# Editing a minibinder against a Corynebacterium DUF2218 domain-containing protein

The target is a DUF2218 domain-containing protein from Corynebacterium.

Target sequence: MTTESTAHVITDRPGRYGKQLTSHLGRRLQSSWDAEAEHGQITFGGEEFSGGLVGEVTLTAAEGTLLLELTTEEQHVEQIESVVGRHLVGFGKKDELNVSFERSNGTAGTSYTAADAPGPKPREER

Starting binder: MDKEEIEEMYEELYKDYLLVKNNQHRFSDKDILDYISYIKSIEENEKFEEIIEMAYQILKERQ

Here is the predicted structure of the unmutated complex.
Amino acid sequence: MTTESTAHVITDRPGRYGKQLTSHLGRRLQSSWDAEAEHGQITFGGEEFSGGLVGEVTLTAAEGTLLLELTTEEQHVEQIESVVGRHLVGFGKKDELNVSFERSNGTAGTSYTAADAPGPKPREER
Amino acid sequence: MDKEEIEEMYEELYKDYLLVKNNQHRFSDKDILDYISYIKSIEENEKFEEIIEMAYQILKERQ
């Protein structure tokens, strides 16, 4: 079952982050970024390194916001949200980005902050 | 990545390095190797290689 997931990321630098995320994921995934239009896309094509994720992401920079639109299957949506959201908040730690996804299928989307960024997490006392 | 992006990312990576170095008992060898792998995934450049080498030095000292 195909679903859509959307996040509106508030930032004064939406083009910067759209380009940065597209470039980073584009090292291993098919992607494009149109600097004049400030619009791009990233395609998950079922690659083994991603765990077989399939879906499309579009990124649109507008004044004060970066619009993220995911189109994928229900079984992939949470993991794609995680890949996109965690990397974006990692790149945007200085700006304290928040990414919250809303899904068309009525289920709760995931949300990400700087605490969710990739990076070393200290273990609890053990 | 352009120069400004590299510098901003380096600052955040270096903070992560200091967290590991100053709290080594709270991180496994795998945690440190995963951190190194993440840095490598971002971009190949001299500043990121510096952090990678420093993180490997932590692993070496734990032997």

All structures and binding outcomes here are computed predictions, not measurements.

## R26Y

R26Y is predicted to weaken binding. In the binder's loop, tyrosine keeps arginine's packing against target P122 and its backbone-to-backbone hydrogen bond with R123, but loses a second bond to the R123 backbone. The starting design remains the running best.

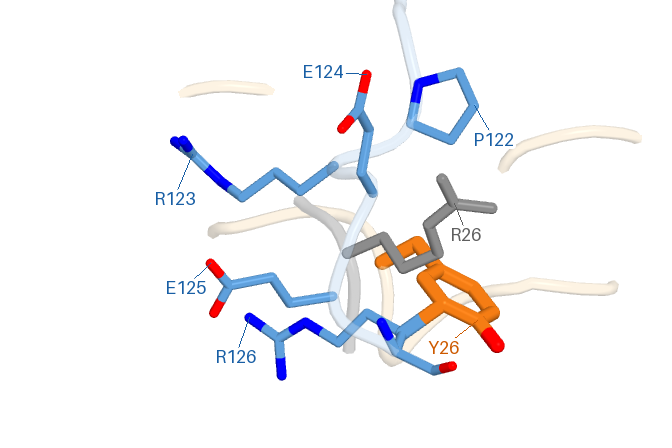
R26Y near target P122 through R126, with the old side chain gray, the new one orange and target residues blue. Dashes in these pictures mark polar contacts in a single prediction; the text follows the consensus of the predictions, so the two can differ.

## R26L

With R26L, computed binding is essentially unchanged. Leucine gives up the same hydrogen bond as tyrosine, so that loss alone cannot explain the previous mutant. Its added packing against target E125 may compensate. R26 stays.

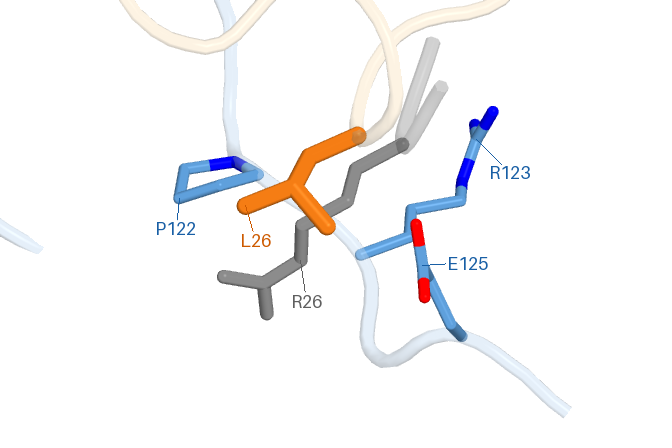
R26L beside target P122, R123 and E125.

## Y38V

Y38V is predicted to be severely damaging. The tyrosine, on the binder's second helix, rests against target P118, and aromatic rings pair well with proline. Valine is probably too short to substitute, though the mutant cannot be placed reliably on the target. Y38 is retained.

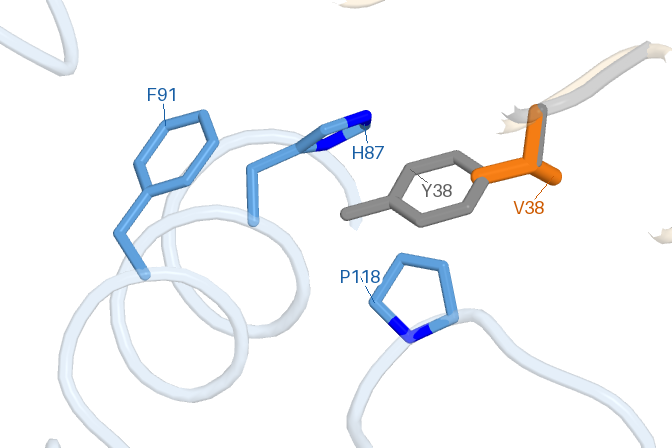
Y38V, overlaid on the earlier pose, with target H87, F91 and P118.

## L19W and S28N

Computed binding goes down sharply with L19W and S28N. On the first helix, tryptophan packs against target P120 and P122, which leucine only grazes. In the loop, asparagine trades serine's hydrogen bond to target R123 for packing, and binder R26 loses a bond to that residue's backbone. The lost bonds may outweigh the added packing, but neither edit can be singled out. Both are dropped.

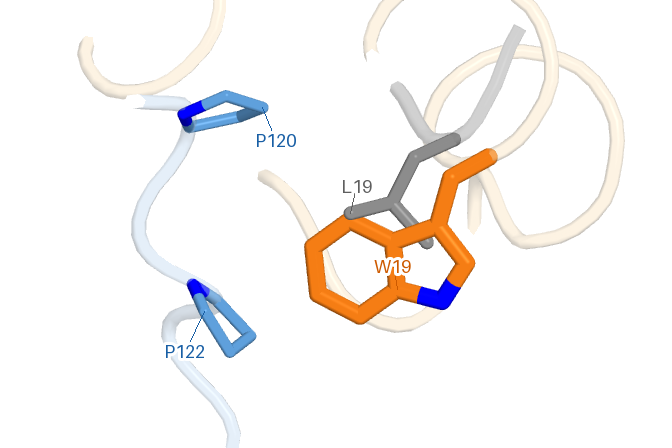
L19W beside target P120 and P122.

## D31W

The D31W mutant is predicted to bind far more weakly. The aspartate on the second helix forms a salt bridge with target R123. Tryptophan removes the charge and adds bulk, and either could explain why the model finds no dependable binding arrangement. D31 stays.

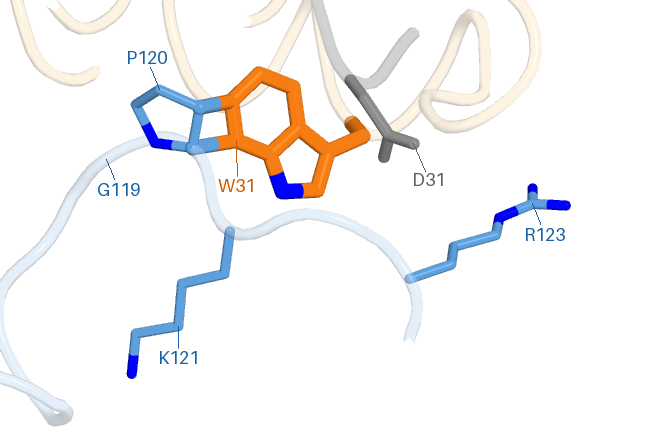
D31W with target G119, P120, K121 and R123.

## E4V

E4V is predicted to be tolerated. Near the start of the first helix, glutamate forms a salt bridge with target R16, whereas valine makes only glancing contact. The bridge seems dispensable, perhaps because binder E8 also pairs with R16. The running best is unchanged.

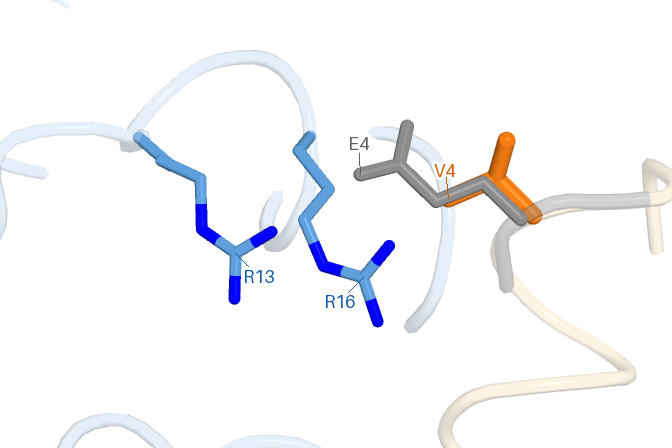
E4V near target R13 and R16.

## E12I

E12I is predicted to strengthen binding. Both side chains pack against target K93 from the first helix, so the contacts alone do not explain the gain. The glutamate forms no salt bridge there, and a hydrophobic residue may better suit the lysine's hydrocarbon stem. This mutant becomes the running best.

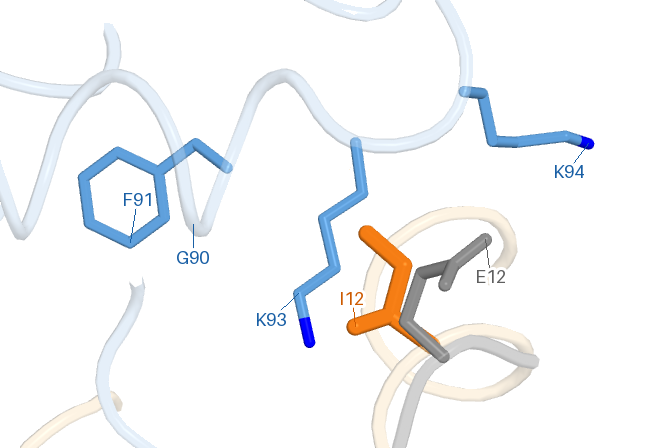
E12I among target G90, F91, K93 and K94.

## E44Q

E44Q leaves computed binding about level. This loop glutamate only brushes target R27, and glutamine has no lasting contact with the target, so the charge appears to contribute little. The edit is not kept.

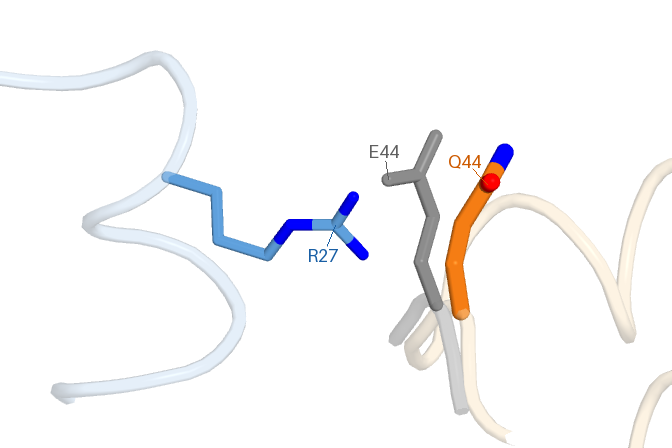
E44Q near target R27.

## I42P

Computed binding goes down with I42P. Just past the second helix, isoleucine lightly touches target H24 and R27. Proline packs against R27, and binder E43 gains a hydrogen bond to target S23. These gains do not account for the decline, which may reflect proline's constraint on the backbone. The edit is discarded.

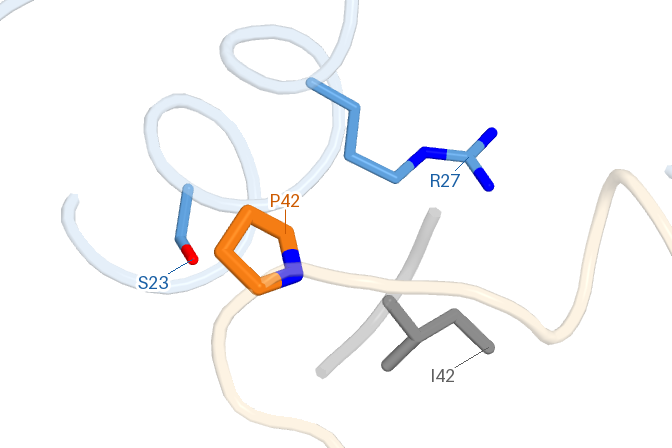
I42P, with the old binder overlaid on the new pose, near target S23 and R27.

## E11D

E11D is predicted to make little difference to binding. Neither acid holds a consistent contact with the target from this position on the first helix, which fits the neutral result. E11 remains.

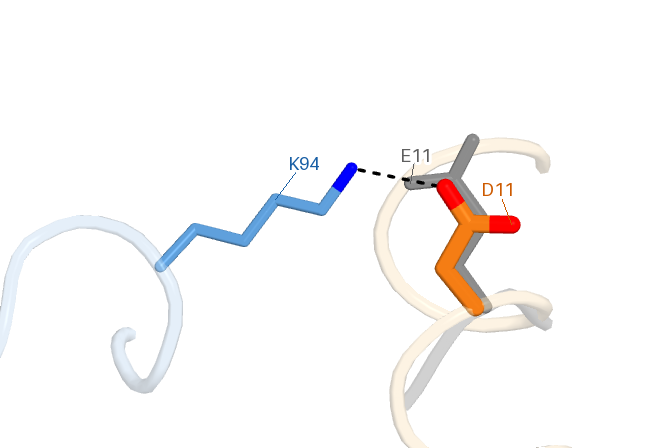
E11D with target K94.

## I42F

The I42F mutant is predicted to bind more tightly. Where isoleucine makes only slight contact, phenylalanine packs against target H24 and F91, and its backbone hydrogen-bonds to R27. Binder E43 also comes to rest against R27. The larger ring plausibly reaches an aromatic patch that isoleucine and proline leave largely unused. I42F joins E12I in the running best.

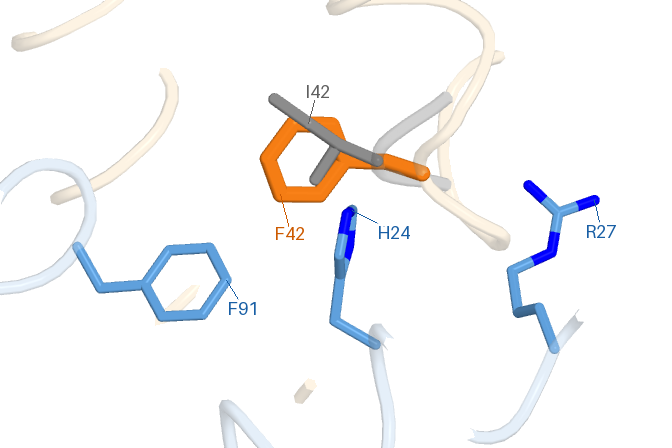
I42F beside target H24, R27 and F91.

## D16E and D31Q

Together, D16E and D31Q are predicted to weaken binding. On the first helix, E16 preserves the salt bridge to target K93 and the packing on P120. D31 is only marginally in touch with target R123 in the running best, and glutamine instead hydrogen-bonds to the K121 backbone. Binder R62 now lies close to the like-charged R123. Losing an acid nearby could worsen that repulsion, but the edits' effects cannot be separated. Neither is kept.

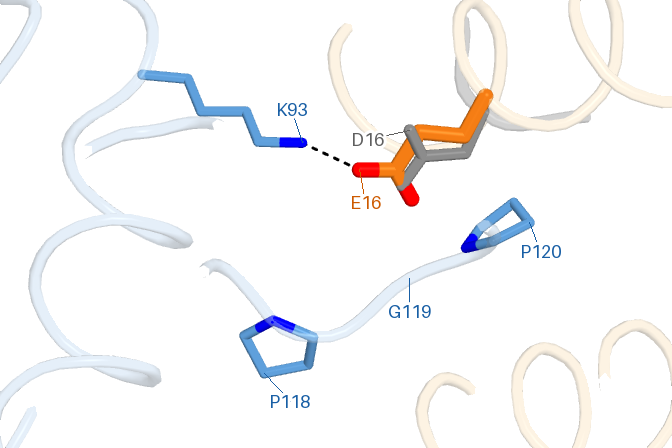
D16E with target K93, P118, G119 and P120.

## Y35F

Y35F is predicted to be tolerated. Both rings pack against target P120 from the second helix, suggesting that the hydroxyl adds little. The running best keeps its tyrosine.

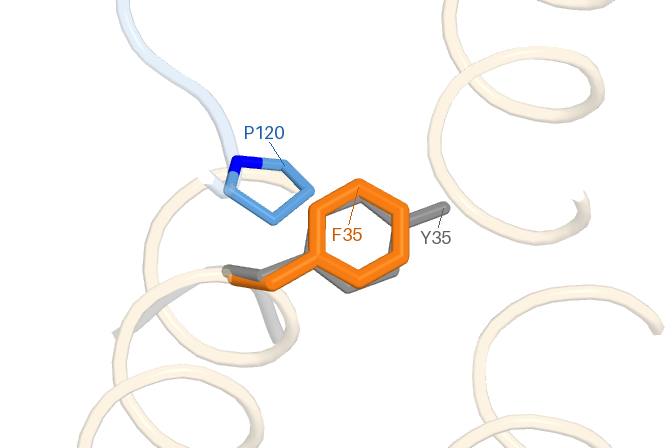
Y35F against target P120.

## D31K

With D31K, computed binding drops steeply, and the mutant has no reliable placement. Although aspartate's contact with target R123 is slight here, lysine would bring positive charge to an already basic segment. Read with the tryptophan and glutamine mutants, this suggests a preference for a small acid. D31 stays.

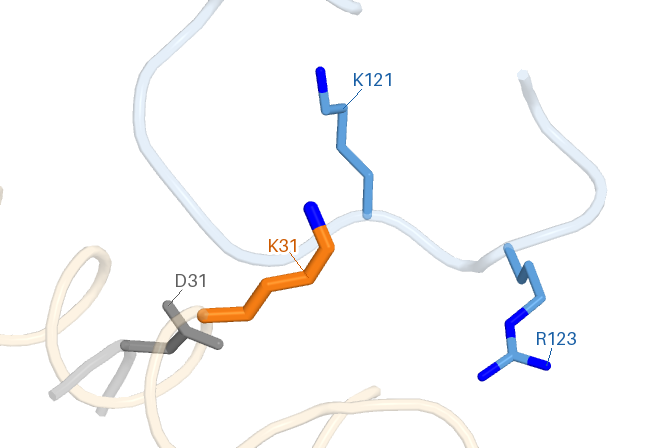
D31K near target K121 and R123.

## E8R and S41L

E8R with S41L is predicted to be highly damaging. On the first helix, E8 forms salt bridges with target R13 and R16 and packs against K94. On the second, S41 hydrogen-bonds through its backbone to target R27. The mutant's position is too uncertain to assign new contacts. Charge repulsion at position 8 is a likely cause, but leucine's bulk may also matter. Both edits are dropped.

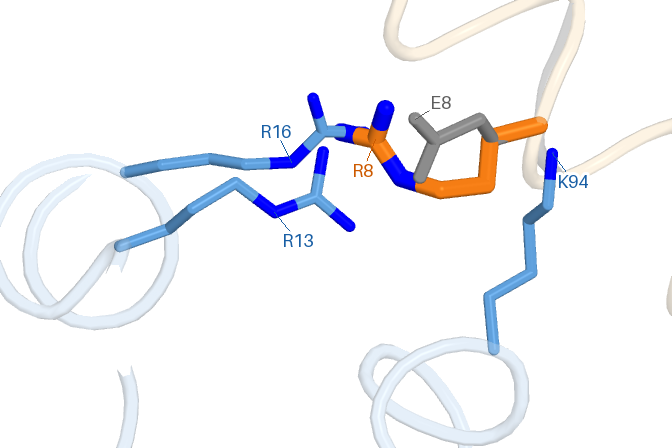
E8R, overlaid on the earlier pose, with target R13, R16 and K94.

## I12V

The I12V mutant is predicted to bind more weakly. Valine still packs against target K93, but with one carbon fewer it probably covers less of the lysine's stem. Hydrophobic character alone seems insufficient, and I12 is retained.

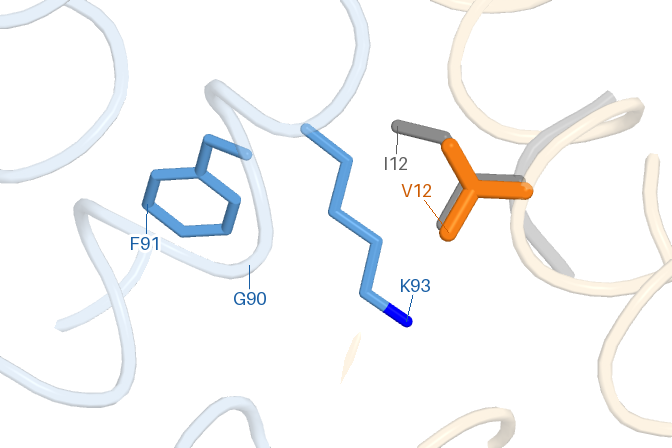
I12V beside target G90, F91 and K93.

## S28E and F42Y

Computed binding goes up with S28E and F42Y. Serine hardly reaches target R123 in the running best, while glutamate packs against it and forms a salt bridge. Tyrosine keeps the packing on target H24 and F91 but loses the backbone bond to R27.

Elsewhere, binder E5 gains a salt bridge to target K19 and packing on Q20, binder H25 meets target E125, and binder D16 loses its bridge to K93. The new charge pairs may help, but neither edit is tested alone. Both enter the running best.

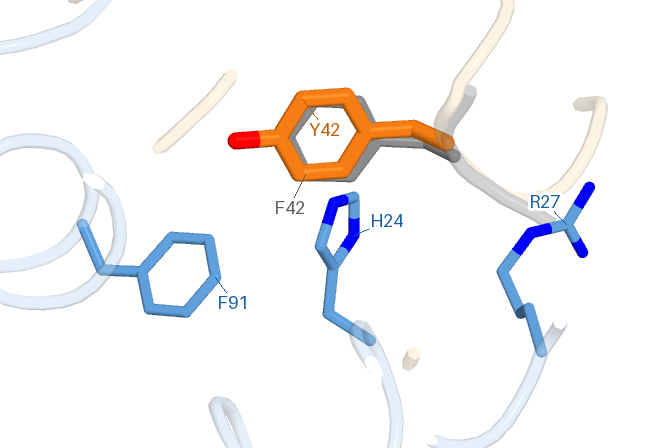
F42Y with target H24, R27 and F91.

## E5N

E5N has no appreciable effect on computed binding. This first-helix position exchanges its salt bridge with target K19 and packing on Q20 for a hydrogen bond to R16, while binder M9 gains packing on target F91. The changes may offset each other. E5 stays.

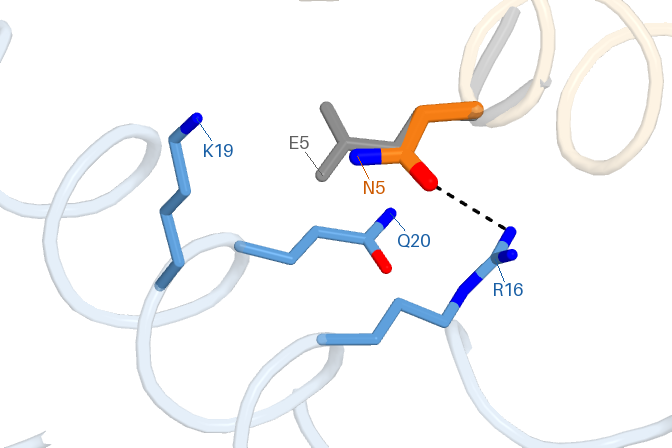
E5N near target R16, K19 and Q20.

## E4D

E4D is predicted to be tolerated. Glutamate now bridges to both target R13 and R16, while the shorter aspartate only skims R16. As with valine, losing the pairing seems to cost little. The running best is unchanged.

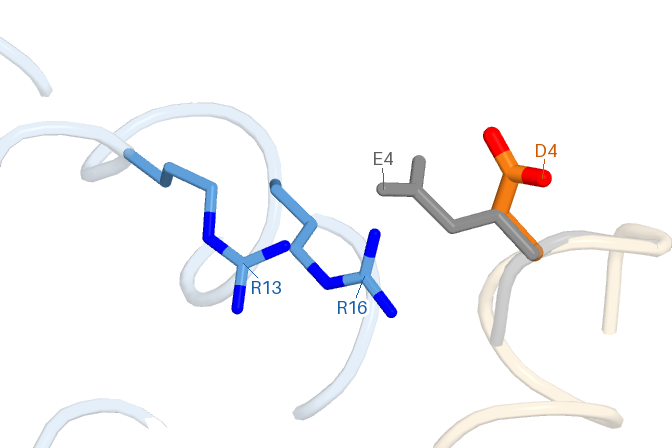
E4D near target R13 and R16.

## What the predictions favor

The best design overall carries E12I, S28E and I42Y relative to the start. It is predicted to bind much more tightly, with a confidently modelled interface.

Final binder: MDKEEIEEMYEILYKDYLLVKNNQHRFEDKDILDYISYIKSYEENEKFEEIIEMAYQILKERQ

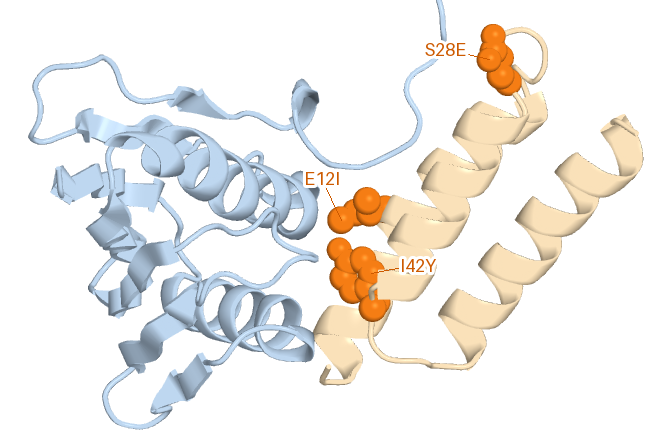
The final complex, with the target pale blue, the binder pale orange and side chains that differ from the start as orange spheres.

The predictions favor acids facing the target's basic residues. Binder E28 and D31 both pair with R123 in the final model, and E8 pairs with R13 and R16. The support is most direct for D31, since positions 8 and 28 change only alongside other edits. Binder positions 4, 5, 11 and 44 accept the substitutions tried.

Packing supplies the other main part of the interface. Position 12 favors isoleucine over glutamate or valine against target K93, and position 42 favors an aromatic ring against H24 and F91. Along the target's proline-rich tail, Y38 on P118 appears critical, and either tyrosine or phenylalanine serves at position 35 against P120. The unedited binder F27 lies along P120 to P122, while arginine or leucine at position 26 maintains a backbone bond to R123.

The predictions argue against lysine or tryptophan at binder position 31, valine at 38, proline at 42 and tyrosine at 26. They also disfavor the pairs L19W with S28N, D16E with D31Q, and E8R with S41L.